The target is an Fn3-like domain-containing protein from Flavobacteriaceae.

Target sequence: MKTIVILLTTLVASIFNSSEKNVEYYQDCNAELAVEKDRSFKSADEDGASFTLILTNTSSKEATYTLSTRNLSEPCNNSYDKSTAANVNLNVSIQTNTLKGPSENKITLKSGQEYKFVVNVTVPKGTKYNTWSCIDVEAKSENCSAITKTRLSVFVPDPTEG

Starting minibinder: DDDDDDGDDEETKKLEEADEKLFRRALRILLKEDDPNWKKYLQMLQAFLEARKKARREALRRRREQ

Modelled complex:
Amino acid sequence: MKTIVILLTTLVASIFNSSEKNVEYYQDCNAELAVEKDRSFKSADEDGASFTLILTNTSSKEATYTLSTRNLSEPCNNSYDKSTAANVNLNVSIQTNTLKGPSENKITLKSGQEYKFVVNVTVPKGTKYNTWSCIDVEAKSENCSAITKTRLSVFVPDPTEG
Amino acid sequence: DDDDDDGDDEETKKLEEADEKLFRRALRILLKEDDPNWKKYLQMLQAFLEARKKARREALRRRREQ
């Protein structure tokens, strides 16, 4: 009776430990999100600015990513900013050619597969000139808590200054 | 001679504002073009403008000591 109970308890604990280790080991969520030619700084005038980004699934498994953007409210730590003005919010949109839920900006990539997409930035009327906007672009894997991100920096020039 | 100091400060301020405008023009141009050396050019311009700013403030300090 005692010997059978001890054996069952030990066996169950071993199974749980193995299952947890296998699950954690199996969830490889590595990804890379880069700006083409490392061109993460641009100016945006009446024509706006466009960035080409490259998402790479660097994991060993197929993954589905949700793409999103966020205007930063904190300073960009931008060494070119001579102003004390707060960052401005610009219109930011993701341009994809995917057929899968463009409103959700989802993309499924095989291991090692790359995906290029464009982030378009336009300047709303009334935006204060000679200011900066910093934008995080994020790729969130559906099956992992990992978030891969990169930052874009946009200068808004005064169009009357040439 | 306090009026002379106020005039010098205003002239220095105008020159520094012109340098800031020049830097903003450089940002517009260099961050619009696809030149891989844009960061190097901005850094060189920043160093030049900082040296000019220091020279003007030193010249103003010397005039006030006369």
């Amino acid at each position: 009776m005692k010997t059978i109970v001890i054996l069952l308890t030990t066996l169950v604990a071993s199974i749980f430990n193995s299952s947890e280790k296998n699950v954690e080991y199996y969830q490889d969520c590595n990804a890379e999100l880069a700006v083409e030619k490392d061109r993460s700084f641009k100016s945006a005038d009446e024509d706006g600015a466009s960035f080409t980004l490259i998402l790479t699934n660097t994991s060993s498994k197929e993954a589905t990513y949700t793409l999103s953007t966020r205007n930063l409210s904190e300073p960009c730590n931008n060494s070119y900013d001579k102003s004390t003005a707060a960052n401005v919010n610009l219109n930011v949109s993701i341009q994809t050619n995917t057929l899968k839920g463009p409103s959700e900006n989802k993309i499924t990539l095989k291991s090692g597969q790359e995906y290029k997409f464009v982030v378009n930035v336009t300047v709303p009327k009334g935006t204060k000139y000679n200011t900066w906007s910093c934008i995080d672009v994020e790729a969130k894997s559906e099956n992992c808590s990992a978030i891969t991100k990169t930052r874009l920096s946009v200068f808004v020039p005064d169009p009357t200054e040439g | 001679d306090d009026d002379d100091d106020d005039g010098d400060d205003e002239e220095t301020k105008k020159l520094e504002e012109a340098d800031e405008k020049l830097f903003r023009r450089a940002l517009r141009i260099l961050l619009k073009e696809d030149d891989p050396n844009w960061k190097k050019y901005l850094q060189m311009l920043q160093a030049f403008l900082e040296a000019r700013k220091k020279a003007r403030r030193e010249a103003l300090r010397r005039r006030r000591e006369q």

All structures and binding effects described here are computed, and none has been measured.

The first trial makes R24N and R28H in the binder's first helix. Arg24 packs on the target's Asn130 and Phe155 and forms a salt bridge with Glu161, while Arg28 lies against Pro157 and Gly162 and hydrogen-bonds through its backbone to Ser43. There is reason to expect stronger binding from the pair, and this design becomes the template. Asn24 keeps the packing without the salt bridge; His28 hydrogen-bonds to the target's Ser43 and touches Asp45, Phe155 and Pro157. A compact ring may suit that spot, though either change could be responsible.

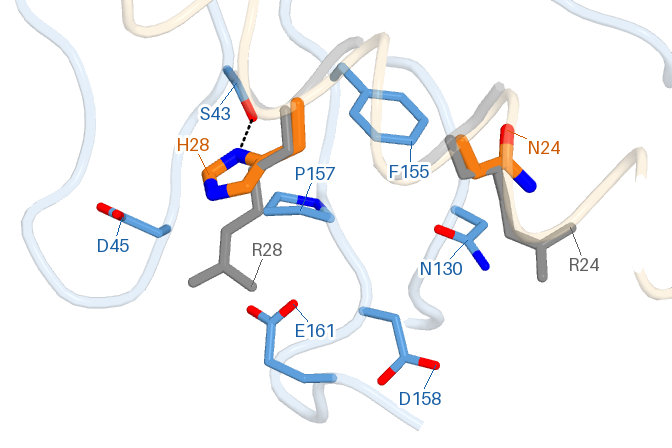
R28H and R24N, old side chains gray and new ones orange, with the target's Ser43, Asp45, Asn130, Phe155 and Pro157 in blue. In every panel, a dashed line is a polar contact in that particular model; the text follows the consensus of the predictions, so the two can differ.

Next come K21T, L27F and L31Y. Lys21 grazes the target's Glu161, Leu27 rests on Trp132 and Phe155, and Leu31 covers Phe41, Lys42, Ser43 and Trp132. Predicted binding is greatly diminished, and no reliable pose emerges. Two larger rings may crowd this aromatic surface.

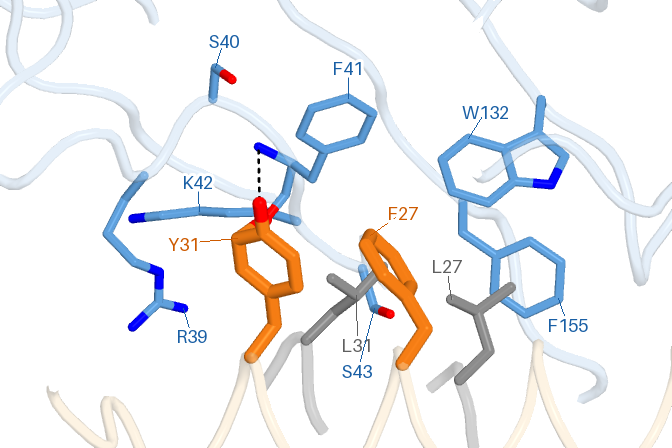
L31Y and L27F beside the target's Phe41, Trp132 and Phe155.

R25K and H28L alter an arginine that brushes the target's Glu161 and the histidine bonded to its Ser43. With both, the modelled complex is far less stable. Lys25 stays marginal, while Leu28 keeps only a backbone bond to the target's Ser43 and contact with Pro157. Leucine has no polar side-chain atoms to offer, which may be the cost.

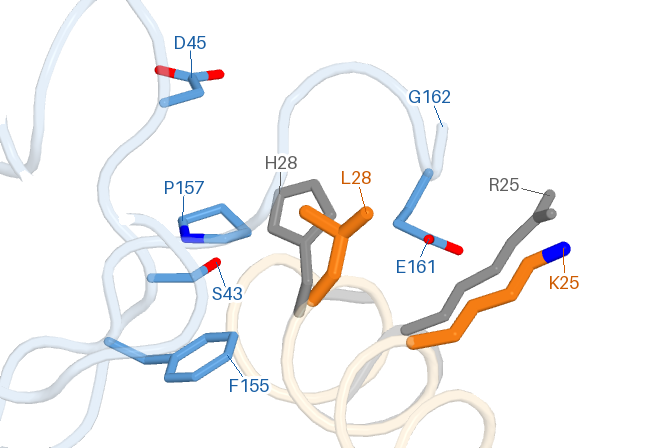
H28L and R25K near the target's Ser43, Asp45, Pro157 and Glu161.

K21R, R25Q and L31V change both residues skimming the target's Glu161, plus the leucine over its Phe41 and Trp132. The prediction places this variant far below the template, with no dependable pose. Valine branches close to the backbone and may sit awkwardly at the helix end, but it is not tested alone.

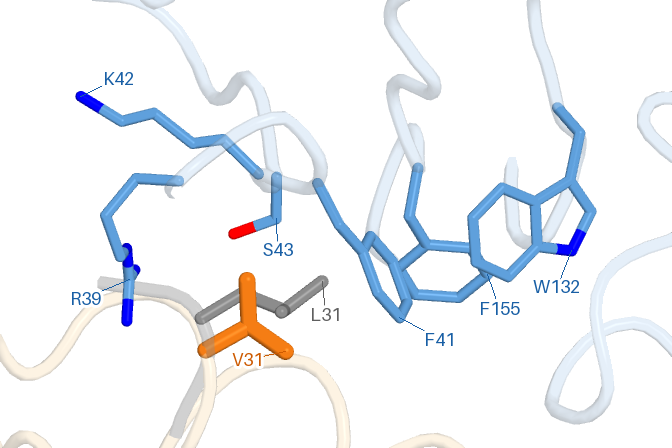
L31V beside the target's Phe41, Ser43 and Trp132.

E33M changes a loop residue with no lasting target contact, and L42R a second-helix leucine lying on the target's Tyr80. Together they weaken predicted binding. Met33 finds no partner. Arg42 still packs on that tyrosine and bonds to its backbone, but the binder's Phe23 loses Tyr80 and its Gln46 loses the bond to Ser79. The long, charged side chain may unsettle its neighbours.

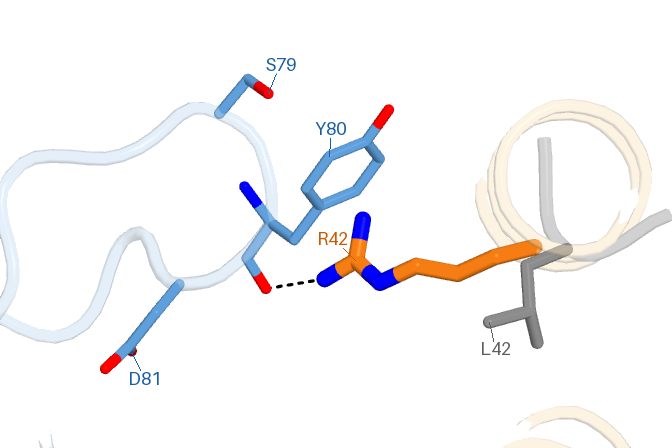
R42 from the L42R change, with the target's Ser79, Tyr80 and Asp81.

R25K is now tried alone, at the position that just reaches the target's Glu161. Binding is expected to be neither stronger nor weaker, and the template stays. Lysine keeps the charge and the faint contact. This points to H28L as the damaging change in the third trial.

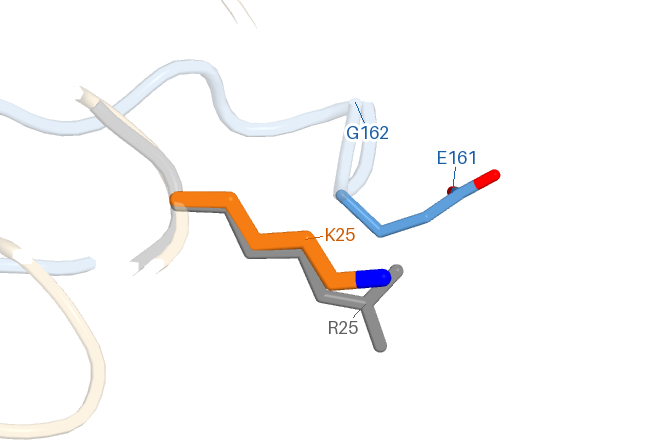
R25K near the target's Glu161 and Gly162.

W38Q replaces a second-helix tryptophan that packs on the target's Phe41 and Tyr80. Modelled binding is diminished by it. Gln38 hardly reaches the target's Arg39 and Phe41, and a slim polar side chain probably cannot replace the broad indole between two aromatic rings.

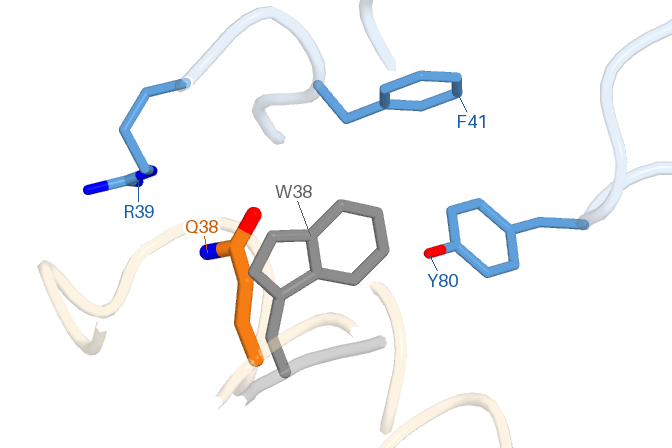
W38Q with the target's Arg39, Phe41 and Tyr80.

The next trial combines K32P, K39A and L42V. Lys32 forms a salt bridge with the target's Asp45, while Lys39 grazes Tyr80 and Leu42 packs on it. If the binder acquires all three, the complex is predicted to be much less stable. No credible pose is found. Proline removes the charge and may distort the end of the first helix, while the other changes trim the surface facing the tyrosine.

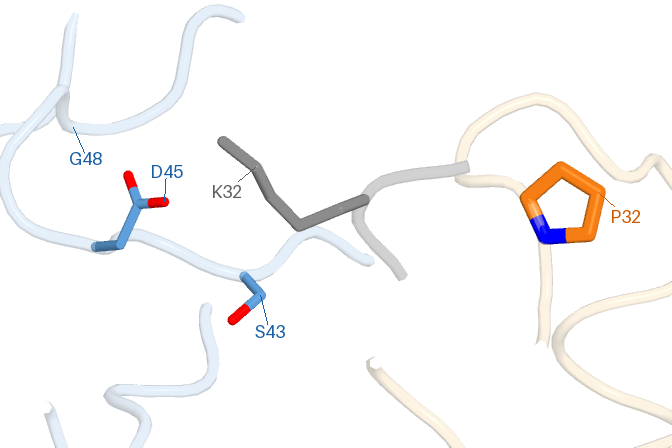
K32P, laid onto the template's pose, near the target's Ser43 and Asp45.

L27P, L31K and Q46K replace both leucines on the target's Trp132 and a glutamine bonded to the backbone of its Ser79. The calculation puts the variant far below the template and cannot place it reliably. A proline within the helix and a charge against aromatic rings are both plausible causes.

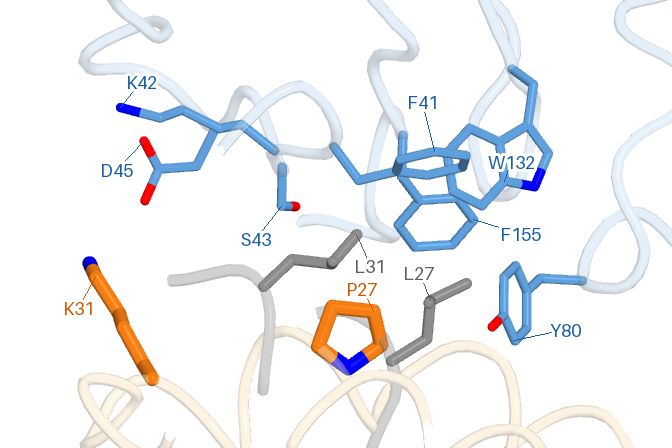
L31K and L27P, laid onto the template's pose, by the target's Phe41, Trp132 and Phe155.

L27S alone shortens the leucine resting on the target's Trp132 and Phe155. It weakens predicted binding. Ser27 keeps Phe155 but loses Trp132, and new contacts from the binder's Arg25 and Gln43 do not compensate. Serine seems too small and polar to cover this patch.

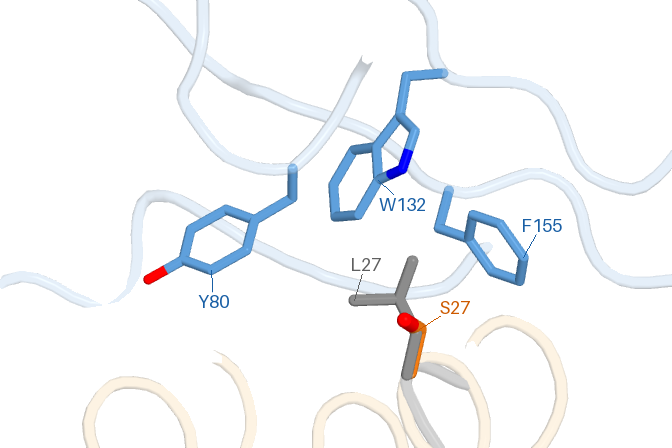
L27S with the target's Tyr80, Trp132 and Phe155.

E33S changes the loop glutamate, which has no steady partner on the target. We can expect stronger binding, and the change joins the template. Ser33 hydrogen-bonds through its backbone to the target's Arg39, and the binder's Lys32 now packs on Asp45, although its Asp34 loses a salt bridge to Arg39. A small residue may let the loop settle closer.

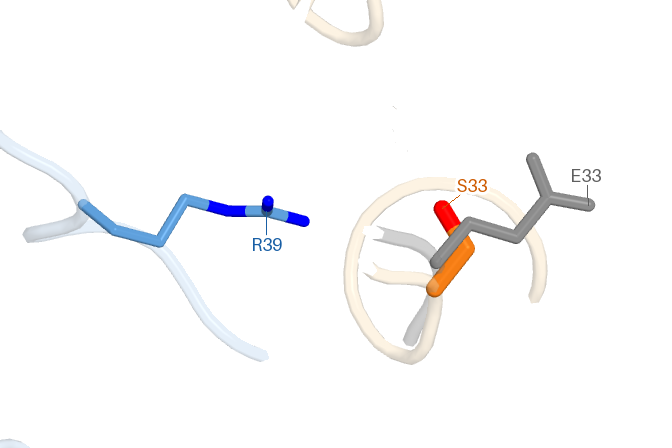
E33S beside the target's Arg39.

H28F, L30V and L31P are examined together. His28 bonds to the target's Ser43, Leu30's backbone bonds to Arg39, and Leu31 lies across Phe41 to Ser43 and Trp132. Computed binding is sharply diminished, leaving no trustworthy pose. Phenylalanine lacks histidine's polar nitrogens, and proline could deform the helix end, but their effects cannot be separated.

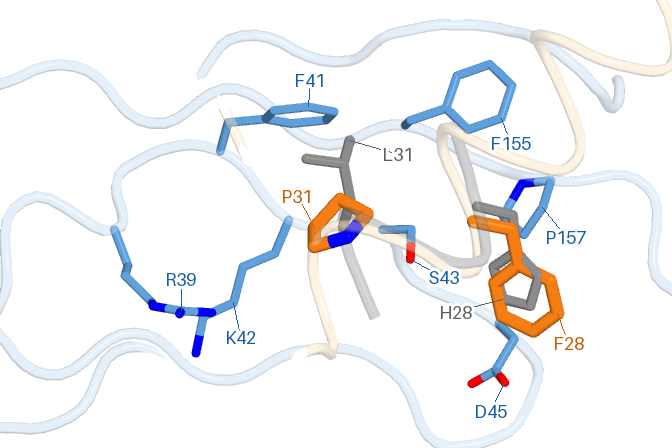
H28F and L31P near the target's Phe41, Ser43, Asp45 and Phe155.

L30G and Q46E alter the leucine whose backbone bonds to the target's Arg39 and the glutamine bonded to its Ser79 backbone. With both, the predicted complex is far less stable. Glu46 trades that bond for a salt bridge with the target's Lys82, Gly30 makes no steady contact, and the binder's Trp38 loses Phe41. Glycine may loosen the helix here, or the new ion pair may shift the binder.

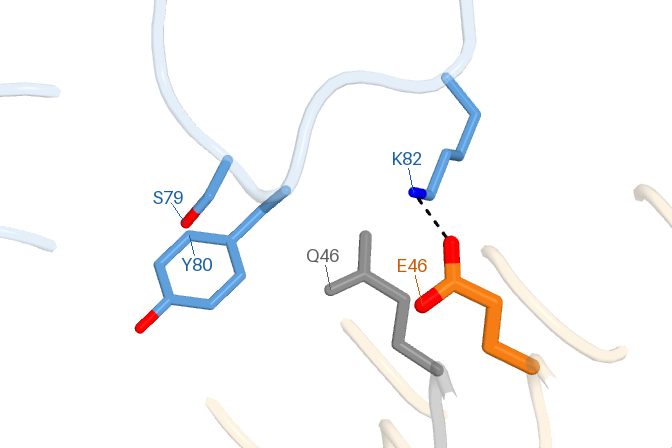
Q46E with the target's Ser79, Tyr80 and Lys82.

R25Q, L31W and Q43W follow. In this template Arg25 bonds to the backbone of the target's Glu161, Leu31 still covers Phe41 and Trp132, and Gln43 skims Tyr80. The prediction falls far below the template, and the pose is uncertain. There may be no room for one or both tryptophans.

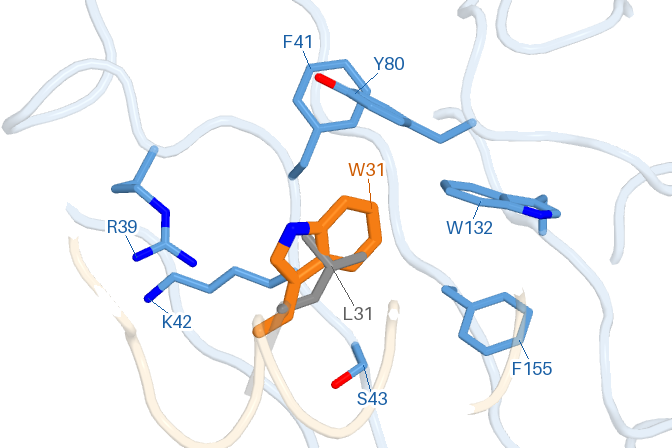
L31W against the target's Phe41, Ser43 and Trp132.

N24W and K39L replace the asparagine on the target's Asn130 and Phe155 and the lysine at the edge of its Tyr80. They weaken modelled binding. Trp24 adds contact with the target's Asp81 and Leu39 packs on Tyr80, but the binder's His28 and Lys32 stop packing on Asp45, and its Ser33 loses the bond to Arg39. Extra bulk may tilt the helix end away.

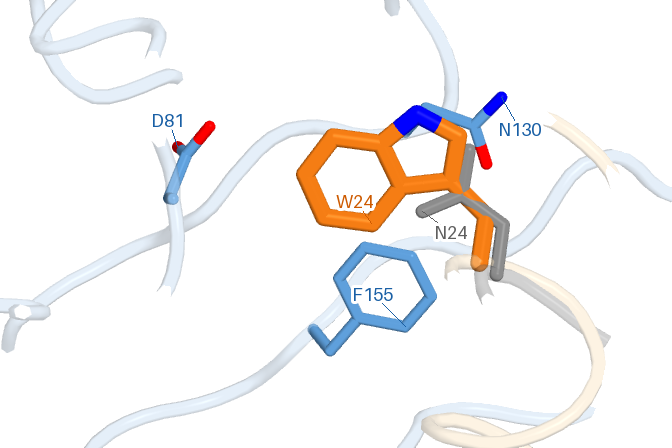
N24W with the target's Asp81, Asn130 and Phe155.

The next trial makes D1N, L31G and Q43D. Asp1 has no steady contact, Leu31 packs on the target's Phe41, Lys42, Ser43 and Trp132, and Gln43 only brushes Tyr80. Binding is expected to be stronger, and all three enter the template. Asn1 remains free. Gly31 hydrogen-bonds through its backbone to the target's Arg39 and to the backbone of Ser43, Asp43 bonds to and packs on Tyr80, and the binder's Leu27 now also reaches Phe41 and Tyr80. Removing the side chain at 31 may let the backbone approach the target's strand, which tyrosine, valine, lysine, proline and tryptophan might all obstruct. Still, Asp43 may share the credit.

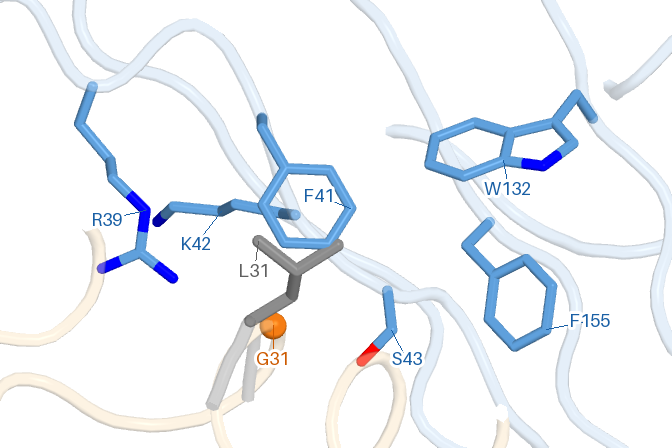
L31G with the target's Arg39, Phe41, Ser43 and Trp132.

R25F is examined next, where the arginine again only grazes the target's Glu161. Predicted binding is essentially unaffected, so Arg25 stays. Phe25 packs on the target's Glu161 and Gly162, but the binder's His28 loses a hydrogen bond to Asp45 and its Lys32 a salt bridge to Asp47. The position appears peripheral and tolerant.

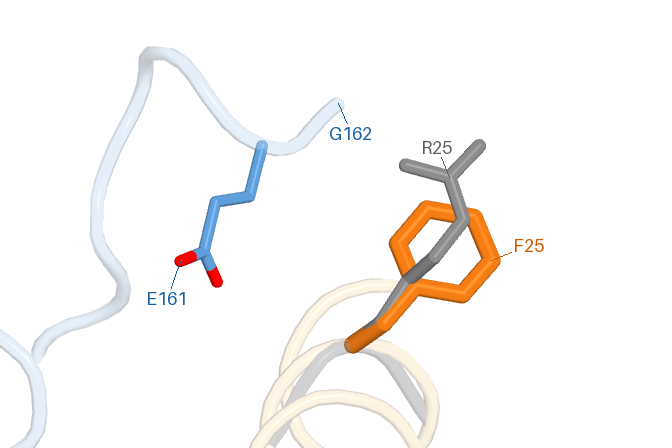
R25F near the target's Glu161 and Gly162.

F23L, L27N and K32S come together. Phe23 packs on the target's Tyr80, Leu27 on Phe41, Tyr80, Trp132 and Phe155, and Lys32 forms salt bridges with Asp45 and Asp47. With these changes the modelled complex is less stable. Leu23 loses contact, Asn27 keeps only the target's Trp132 and Phe155, and Ser32 bonds to Ser43 but gives up both salt bridges. Reduced nonpolar cover and lost charge pairing could each contribute.

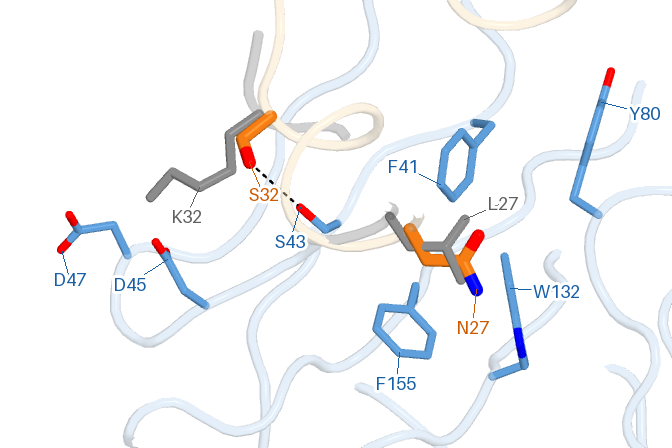
L27N and K32S with the target's Phe41, Ser43, Asp45, Asp47 and Trp132.

L42V shortens a leucine that now spans the target's Phe41 and Tyr80. The prediction places it below the template. Val42 touches only Tyr80, suggesting that leucine's reach matters; valine is also less comfortable in a helix.

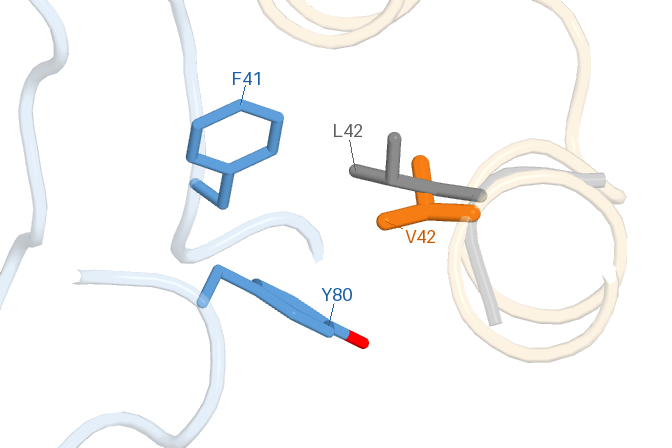
L42V with the target's Phe41 and Tyr80.

The best design overall carries D1N, R24N, R28H, L31G, E33S and Q43D, and is predicted to bind far better than the start, with a confidently modelled interface.

Final sequence: NDDDDDGDDEETKKLEEADEKLFNRALHILGKSDDPNWKKYLDMLQAFLEARKKARREALRRRREQ

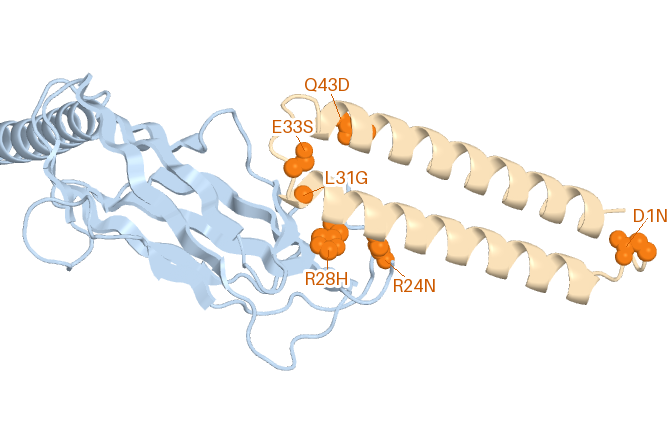
The final complex, target pale blue and binder pale orange, with side chains that differ from the start as orange spheres.

The predictions favor a binder that covers the target's aromatic patch of Phe41, Tyr80, Trp132 and Phe155 with Leu27, Trp38 and Leu42, supported by Phe23. Around the patch they favor polar residues: Asn24 by the target's Asn130, His28 and Lys32 by its Asp45 and Asp47, and Asp43 and Gln46 by its Tyr80 and Ser79. Where the first helix ends, they favor Gly31 and Ser33, small residues that, along with Leu30, present backbone to the target's Arg39 and Ser43. Binder position 25 tolerates lysine or phenylalanine.

They disfavor serine at binder position 27, glutamine at 38, valine at 42 and, by inference, leucine at 28. Prolines in the first helix, glycine at 30 and added aromatic bulk at 24, 27, 28 or 31 also look unfavorable, though these appear only in combination with other changes.